# Designing a minibinder against DsrE

A phenylalanine on a surface helix is the landmark of this site on the bacterial sulfur reduction protein DsrE. Small alanines and a second phenylalanine surround it, with tryptophans to one side and acidic residues to another.

Target sequence: MAKKKILSVLSHTEYGNLEDSDIGLFASAFAPVAGSQVTILLAGDAVNYGVRGQEGTGIEIAGGKVQPGFLIETDIRSVQQANIPVYAFTEDLAERGIEASELVEGIETISRKEYGRFVDRFDTVWNW

Starting binder, a helical protein of 83 residues: GEEEDEKFIKEIVKELAENKFPVSEESKKAMRRFFRRIIRELRKRLPDEEDEEFERNMRKALRPFIEKRMKKIAELEEKAAKQ

In silico complex, binder last:
Amino acid sequence: MAKKKILSVLSHTEYGNLEDSDIGLFASAFAPVAGSQVTILLAGDAVNYGVRGQEGTGIEIAGGKVQPGFLIETDIRSVQQANIPVYAFTEDLAERGIEASELVEGIETISRKEYGRFVDRFDTVWNW
Amino acid sequence: GEEEDEKFIKEIVKELAENKFPVSEESKKAMRRFFRRIIRELRKRLPDEEDEEFERNMRKALRPFIEKRMKKIAELEEKAAKQ
């Protein structure tokens, strides 16, 4: 039986405390266990999720302030290791001064001009 | 349902905290809230999935994700305690 193909579009960044971070990324990572195929598309401010070497904000854990061990780069690499492809809009990267060479390896870029053809590959679109 | 999801998550977090990755009570509560939100969002978006099959598949996969996150939190808490 063919798996449902989901395009999961992340459009804004959620940096913050432990329980509010990465909800769209983690939900996307679980969808394949329900029998779906997932592809992630980084749009708008969420293209920053794909940039290597970014430091997270400081997090308070157990009454202390610690630089996060949860780098967004690590989360992106984890979903790629789970065979979830990650794309980013070319125009959205350019608007933010991000070169493709700054992205985590394996992130592909796609023009917003191609989005209609791209989205036709999928059965459902999730927006975050 | 939601009560069963909460109970399942609680049991995994408790087991891991007691046996592998001791973390604070605050971190355990945060983990339960985080994974409850994930399940809630998946249920909204996958309405065609049967509850039993969804529950089985989700529970099978959830443990590795909880383990990975608790291991990292335990490392961070240990690091913070040394500061």
């Amino acid at each position: 039986m063919a798996k449902k193909k989901i395009l999961s579009v992340l459009s804004h960044t959620e940096y913050g405390n432990l329980e509010d971070s990465d909800i769209g990324l983690f939900a996307s990572a679980f969808a394949p266990v329900a029998g779906s195929q997932v592809t992630i598309l980084l749009a708008g401010d969420a293209v920053n999720y794909g940039v290597r070497g970014q430091e997270g904000t400081g997090i308070e854990i157990a009454g202390g302030k610690v630089q996060p061990g949860f780098l967004i780069e690590t989360d992106i690499r984890s979903v790629q290791q789970a065979n979830i492809p990650v794309y980013a809009f070319t125009e959205d990267l350019a608007e933010r001064g991000i070169e493709a060479s700054e992205l985590v390896e394996g992130i592909e870029t796609i023009s917003r001009k191609e989005y209609g053809r791209f989205v036709d590959r999928f059965d459902t679109v999730w927006n975050w | 349902g939601e009560e069963e999801d909460e109970k399942f998550i609680k049991e995994i977090v408790k087991e891991l905290a007691e046996n592998k990755f001791p973390v604070s009570e605050e971190s355990k509560k945060a983990m339960r809230r985080f994974f409850r939100r994930i399940i809630r969002e998946l249920r909204k978006r996958l309405p065609d999935e049967e509850d039993e099959e969804f529950e089985r598949n989700m529970r099978k996969a959830l443990r590795p994700f909880i383990e990975k996150r608790m291991k990292k939190i335990a490392e961070l808490e240990e690091k913070a305690a040394k500061q």

Nothing here comes from a binding experiment: every structure and effect is a prediction. Each variant is compared with the template, the best design up to that point. Changes are always in the binder.

## 1. Positions 16, 34, 38 and 62

With Leu16 to Ile, Phe34 to Gln, Ile38 to Val and Leu62 to Met, predicted affinity rises. Position 16, in helix 1, has no steady target contact either way. In helix 2, Gln34 only grazes the surface that Phe34 covered, while the smaller Val38 keeps target Phe26, Ala27 and Phe30 and adds Ile23. Met62, in helix 3, meets target Phe30 as leucine did. A better fit at 38 is plausible, but no change is isolated. This variant becomes the template.

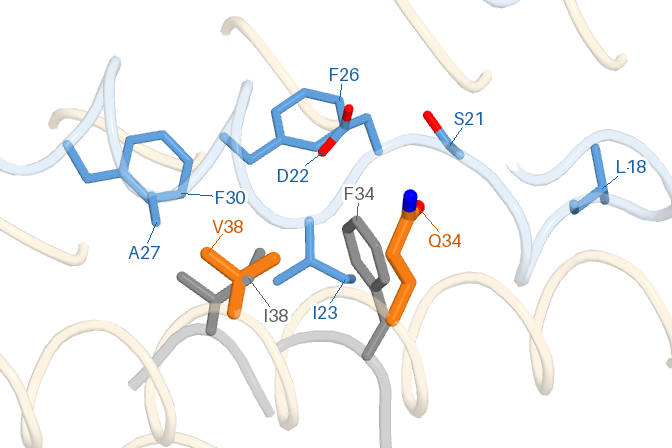
Phe34 to Gln and Ile38 to Val near target Ile23, Phe26 and Phe30, with old side chains gray, new ones orange and target residues blue. These views use one predicted model apiece and draw its polar contacts as dashes; the text counts only contacts that most of the models share.

## 2. Positions 37 and 65

Arg37 to Lys with Phe65 to Lys is disfavored by the calculation. Lys37, in helix 2, still lies against target Ile23. In helix 3, Phe65 spans target Phe26, Ala29, Phe30, Ser78, Val79 and Ala82, whereas lysine keeps only Phe30. Trading a ring for a charge on this largely nonpolar patch is the likelier cost.

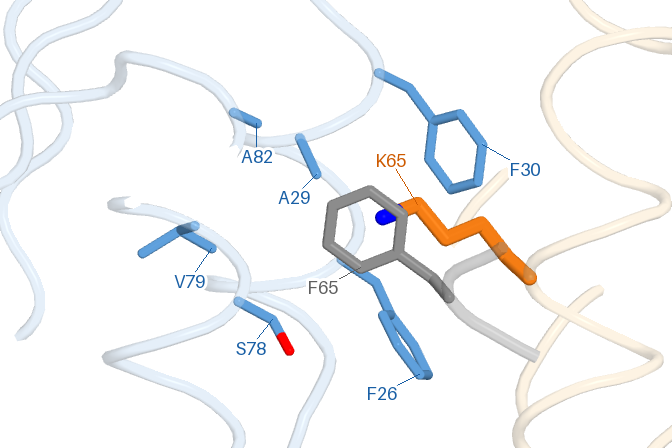
Phe65 to Lys beside target Phe26, Phe30 and Val79.

## 3. Positions 58 and 62

Met58 to Asn and Met62 to Gln give a predicted loss. Both helix 3 methionines rest on target Phe30. Gln62 still reaches it, but the shorter Asn58 does not. Polar amides probably make a poorer cover for the ring.

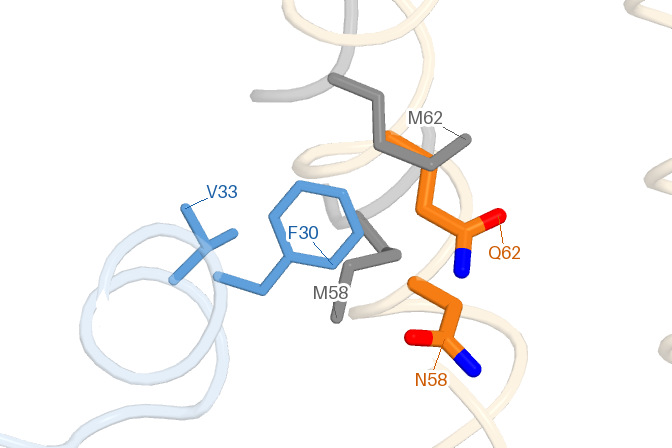
Met58 to Asn and Met62 to Gln near target Phe30 and Val33.

## 4. Positions 38 and 69

Val38 to Phe with Arg69 to Ile is predicted to be severely damaging. No reliable complex emerges, so only the old contacts guide us. Phenylalanine may overcrowd the space valine fills. In helix 3, isoleucine cannot reproduce the salt bridge from Arg69 to target Asp75 or its hydrogen bond to the target Leu18 backbone.

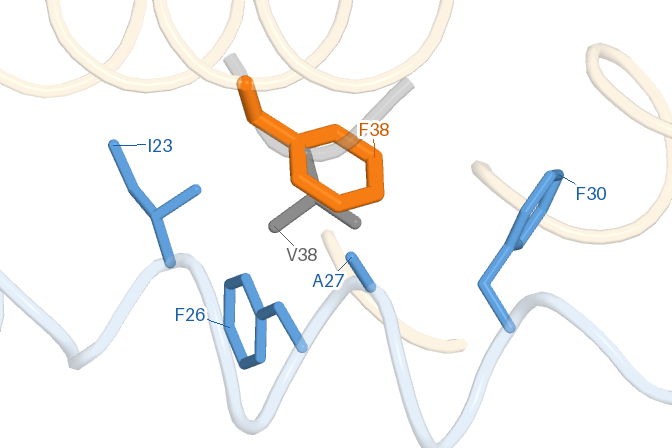
Val38 to Phe with target Ile23, Phe26, Ala27 and Phe30.

## 5. Positions 26 and 42

Predicted affinity falls sharply with Glu26 to Leu and Leu42 to His, both in helix 2. The binding arrangement becomes uncertain. In the template, Glu26 pairs with target Lys65, and Leu42 nestles among target Ala27, Phe30, Ala31 and Trp126. The lost charge pair could matter, as could a polar ring in that hydrophobic niche.

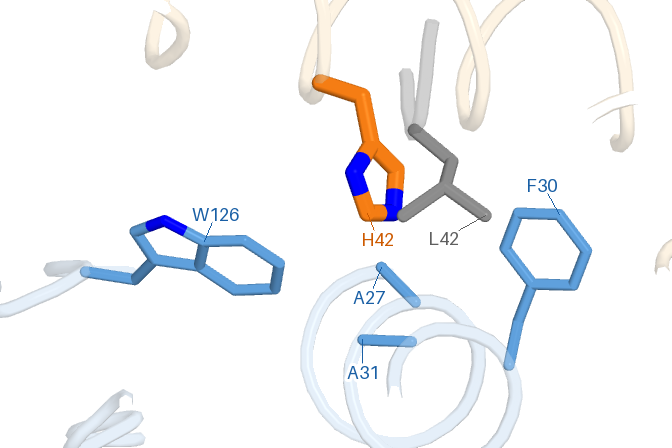
Leu42 to His with target Ala27, Phe30, Ala31 and Trp126.

## 6. Positions 26, 35, 41 and 65

Glu26 to Asn, Phe35 to Met, Glu41 to Asp and Phe65 to Asp bring a large predicted loss. Along helix 2, Asn26 loses the salt bridge, Met35 gives up target Phe26 and Phe30, and Asp41 keeps target Trp128 but not Ile23. Asp65 retains only the target's Phe26 and Phe30. Removing both binder rings probably leaves this surface poorly covered.

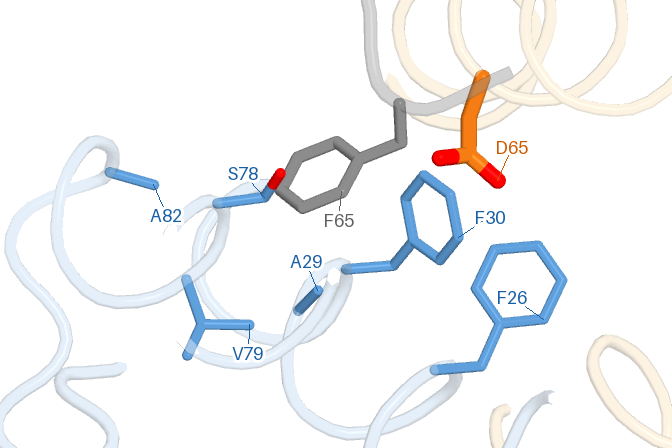
Phe65 to Asp beside target Phe26, Phe30 and Val79.

## 7. Positions 30, 35, 42 and 65

The calculation strongly disfavors Ala30 to Ser, Phe35 to Ala, Leu42 to Asp and Phe65 to Tyr. The binder cannot be placed with confidence. Ala30, in helix 2, had touched target Leu18, and the others all met target Phe30. Burying an aspartate is generally costly, but the tyrosine's hydroxyl and the other changes cannot be judged separately.

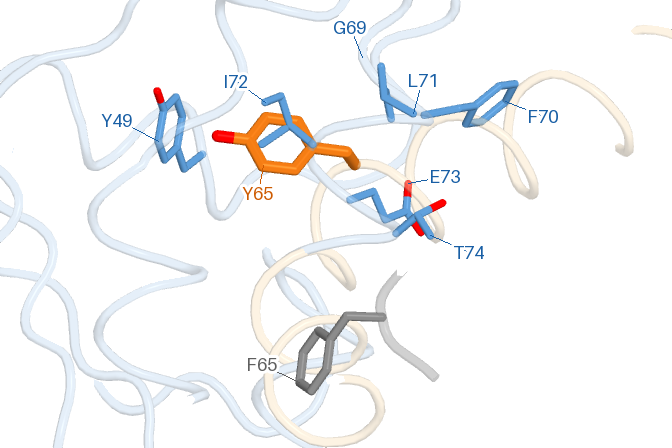
Phe65 to Tyr, with the variant laid onto the template's pose, and target Tyr49, Phe70, Leu71 and Thr74.

## 8. Positions 49 and 65

Glu49 to Asp with Phe65 to Ile is predicted to diminish binding. In the loop after helix 2, the shorter Asp49 hardly reaches target Ala34, which glutamate leaned on. Ile65 holds target Phe26 and Phe30 but loses the rest of its patch, suggesting that hydrophobicity alone is insufficient there.

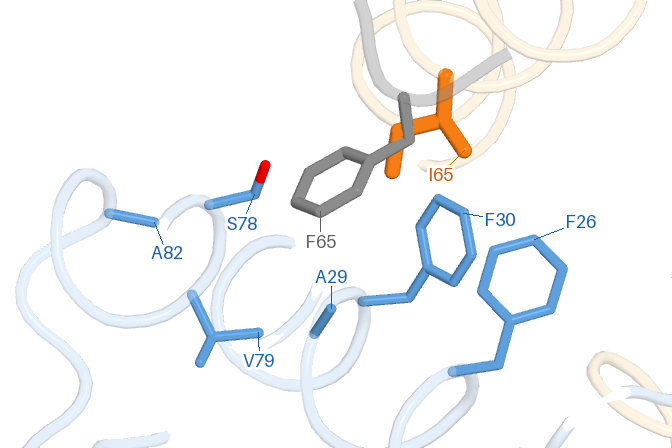
Phe65 to Ile beside target Phe26, Phe30 and Ala82.

## 9. Positions 65 and 76

For Phe65 to Met with Leu76 to Phe, predicted affinity falls. Late in helix 3, Phe76 finds target Gln67, where leucine had no steady partner. Met65, however, keeps only target Phe26 and Phe30. The new peripheral contact apparently fails to compensate.

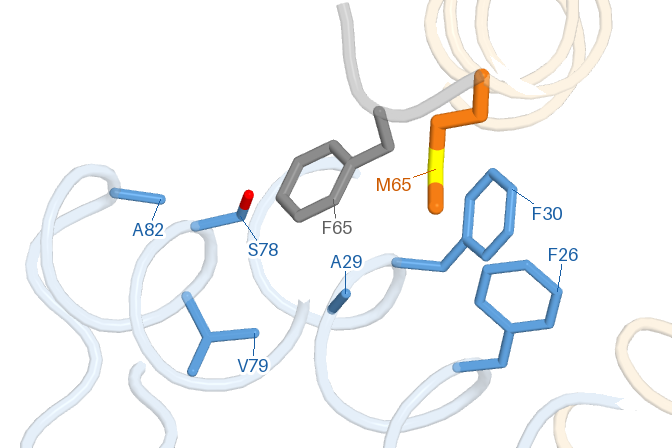
Phe65 to Met beside target Phe26, Phe30 and Ser78.

## 10. Positions 26, 45, 54 and 61

Glu26 to Asp, Arg45 to Glu, Phe54 to Arg and Ala61 to Gly are predicted to be very damaging. No dependable model of the complex results. Arg45, ending helix 2, had lain against target Trp126 and Trp128 and hydrogen-bonded to the Asn127 backbone. Tryptophan faces suit cations better than glutamate. In helix 3, Phe54 had covered target Val33 and Ala34, and glycine may weaken the helix itself.

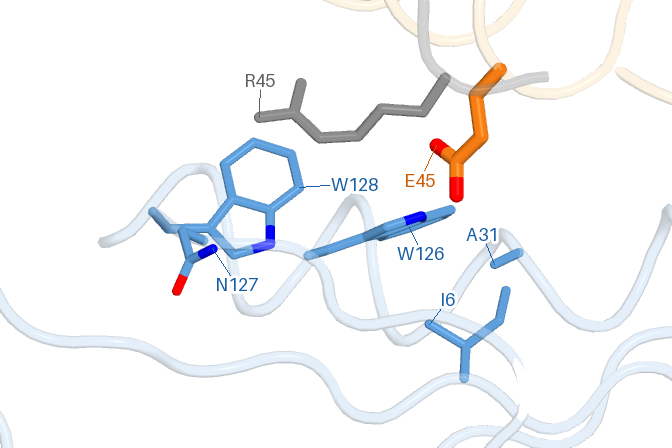
Arg45 to Glu, with the variant laid onto the template's pose, near target Trp126, Asn127 and Trp128.

## 11. Positions 42, 45, 61 and 69

A steep predicted loss follows Leu42 to Ala, Arg45 to Tyr, Ala61 to Tyr and Arg69 to Asp. The binder's placement is unresolved. Ala42 may underfill its niche, Tyr45 lacks the positive charge, Tyr61 adds bulk near target Phe30, and Asp69 could repel target Asp75. Any of these might contribute.

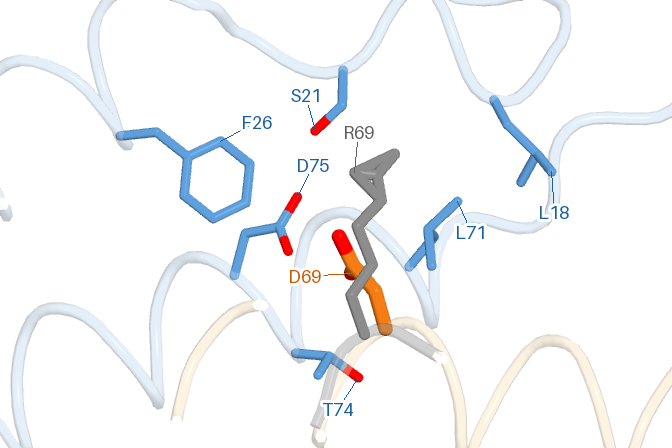
Arg69 to Asp, with the variant laid onto the template's pose, near target Leu18, Phe26 and Asp75.

## 12. Positions 34, 38, 65 and 76

Gln34 to Asn, Val38 to Leu, Phe65 to Trp and Leu76 to Met are disfavored by the calculation. Asn34 gains a hydrogen bond to the target Glu19 backbone, Leu38 keeps valine's partners, and Met76 reaches target Leu18, Pro68 and Gly69. Trp65, though larger, loses target Ser78, Val79 and Ala82, so its shape may fit less well.

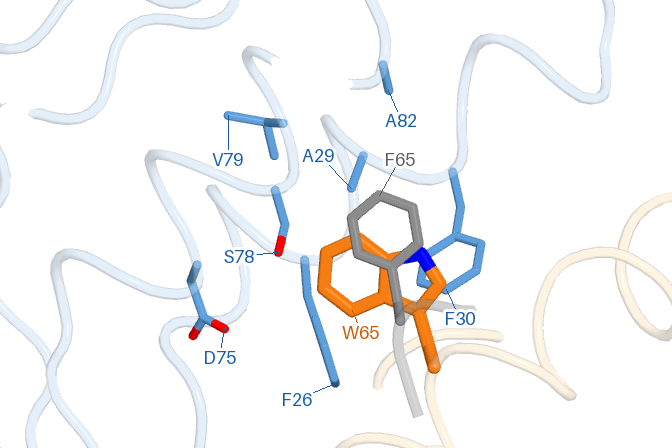
Phe65 to Trp beside target Phe26, Phe30, Ser78 and Val79.

## 13. Positions 49 and 61

Glu49 to Gly with Ala61 to Asp lowers predicted affinity. Gly49 loses target Ala34. Ala61 only brushed target Phe30 and Val33, whereas Asp61 presses on Val33, probably an unsuitable neighbor for a carboxylate.

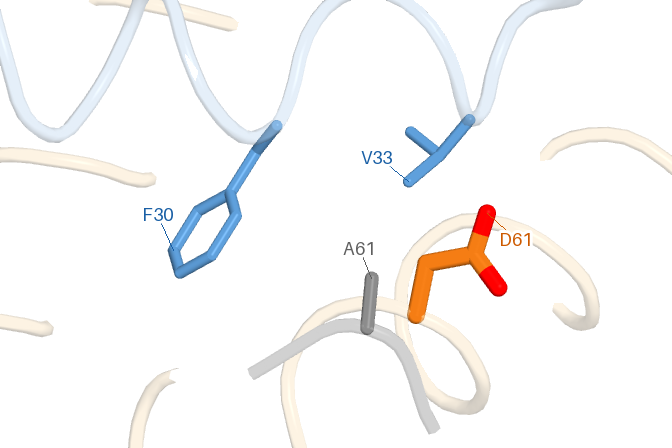
Ala61 to Asp near target Phe30 and Val33.

## 14. Positions 30 and 58

Ala30 to Met with Met58 to Leu gives a predicted gain. The longer Met30 keeps target Leu18 and adds Glu19, while Leu58 keeps target Phe30 and adds Val33. Either extension of the packing could help. Both changes enter the template.

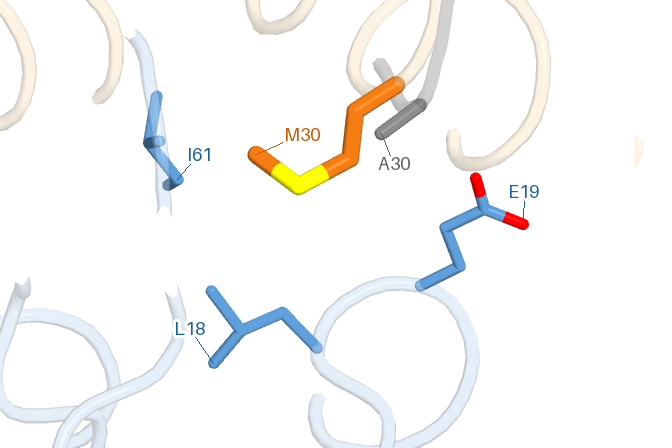
Ala30 to Met near target Leu18, Glu19 and Ile61.

## 15. Positions 45 and 62

Arg45 to Gly with Met62 to Gln is predicted to diminish binding greatly. The binder shifts position. Gly45 loses both target tryptophans and merely skims target Lys4, while Gln62 scarcely meets target Phe30. Gln62 also appeared in the milder loss of variant 3, which hints that Arg45 is an anchor.

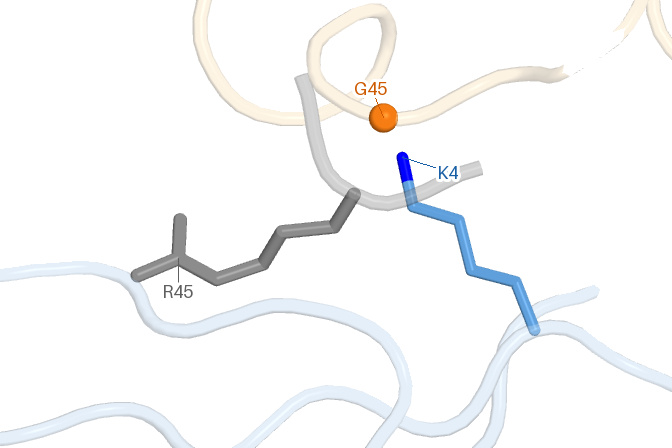
Arg45 to Gly, with the old binder laid onto the new pose, near target Lys4.

## 16. Positions 34 and 37

Gln34 to Leu with Arg37 to Lys is predicted to be advantageous. Leu34 gives up glutamine's hydrogen bonds to the target Leu18 and Glu19 backbone, but packs against target Phe26 and bonds to Glu19 through its own backbone. Lys37 keeps target Ile23 and the Asp20 salt bridge, and adds a bridge to Glu19. Both changes are kept. Lys37 was also in variant 2, which further points to Lys65 as the problem there.

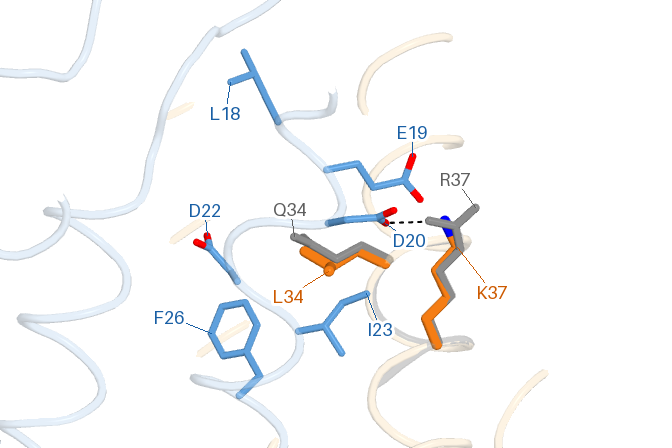
Gln34 to Leu and Arg37 to Lys near target Glu19, Asp20, Ile23 and Phe26.

## What the predictions favor

Variant 16 is the best design overall, with a confidently modelled interface and a large predicted gain over the start. It carries Ile16, Met30, Leu34, Lys37, Val38, Leu58 and Met62.

Final sequence: GEEEDEKFIKEIVKEIAENKFPVSEESKKMMRRLFRKVIRELRKRLPDEEDEEFERNLRKAMRPFIEKRMKKIAELEEKAAKQ

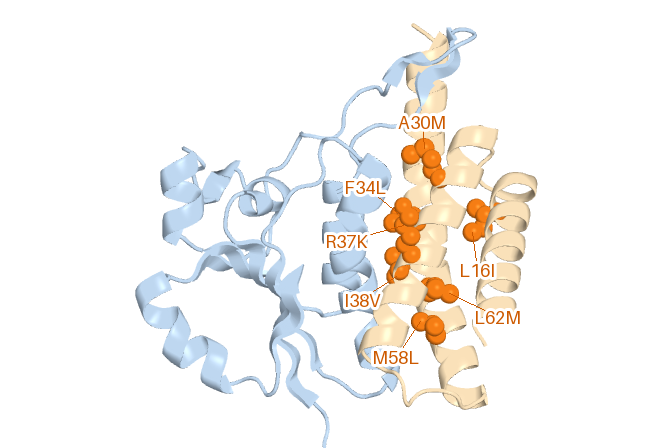
The final complex, with the target pale blue, the binder pale orange and side chains that differ from the start as orange spheres.

Because changes came in groups, the preferences at individual positions are inferences. The predictions favor a hydrophobic cover over target Phe26 and Phe30, built from binder Leu34, Phe35, a compact Val38, Leu42, Leu58, Met62 and Phe65. At 65, no replacement matches phenylalanine's reach in any reliably modelled complex. Binder Phe54 extends the cover to target Val33 and Ala34.

Around this center, the predictions favor positive charges: binder Arg33 and Lys37 at target Glu19, with Lys37 also reaching Asp20; Arg69 at target Asp22 and Asp75; and Arg45 against the target tryptophans. They argue against polar or charged side chains at binder positions 42, 58, 61, 62 and 65, a bulky ring at 38, and the loss of arginine at 45 or 69.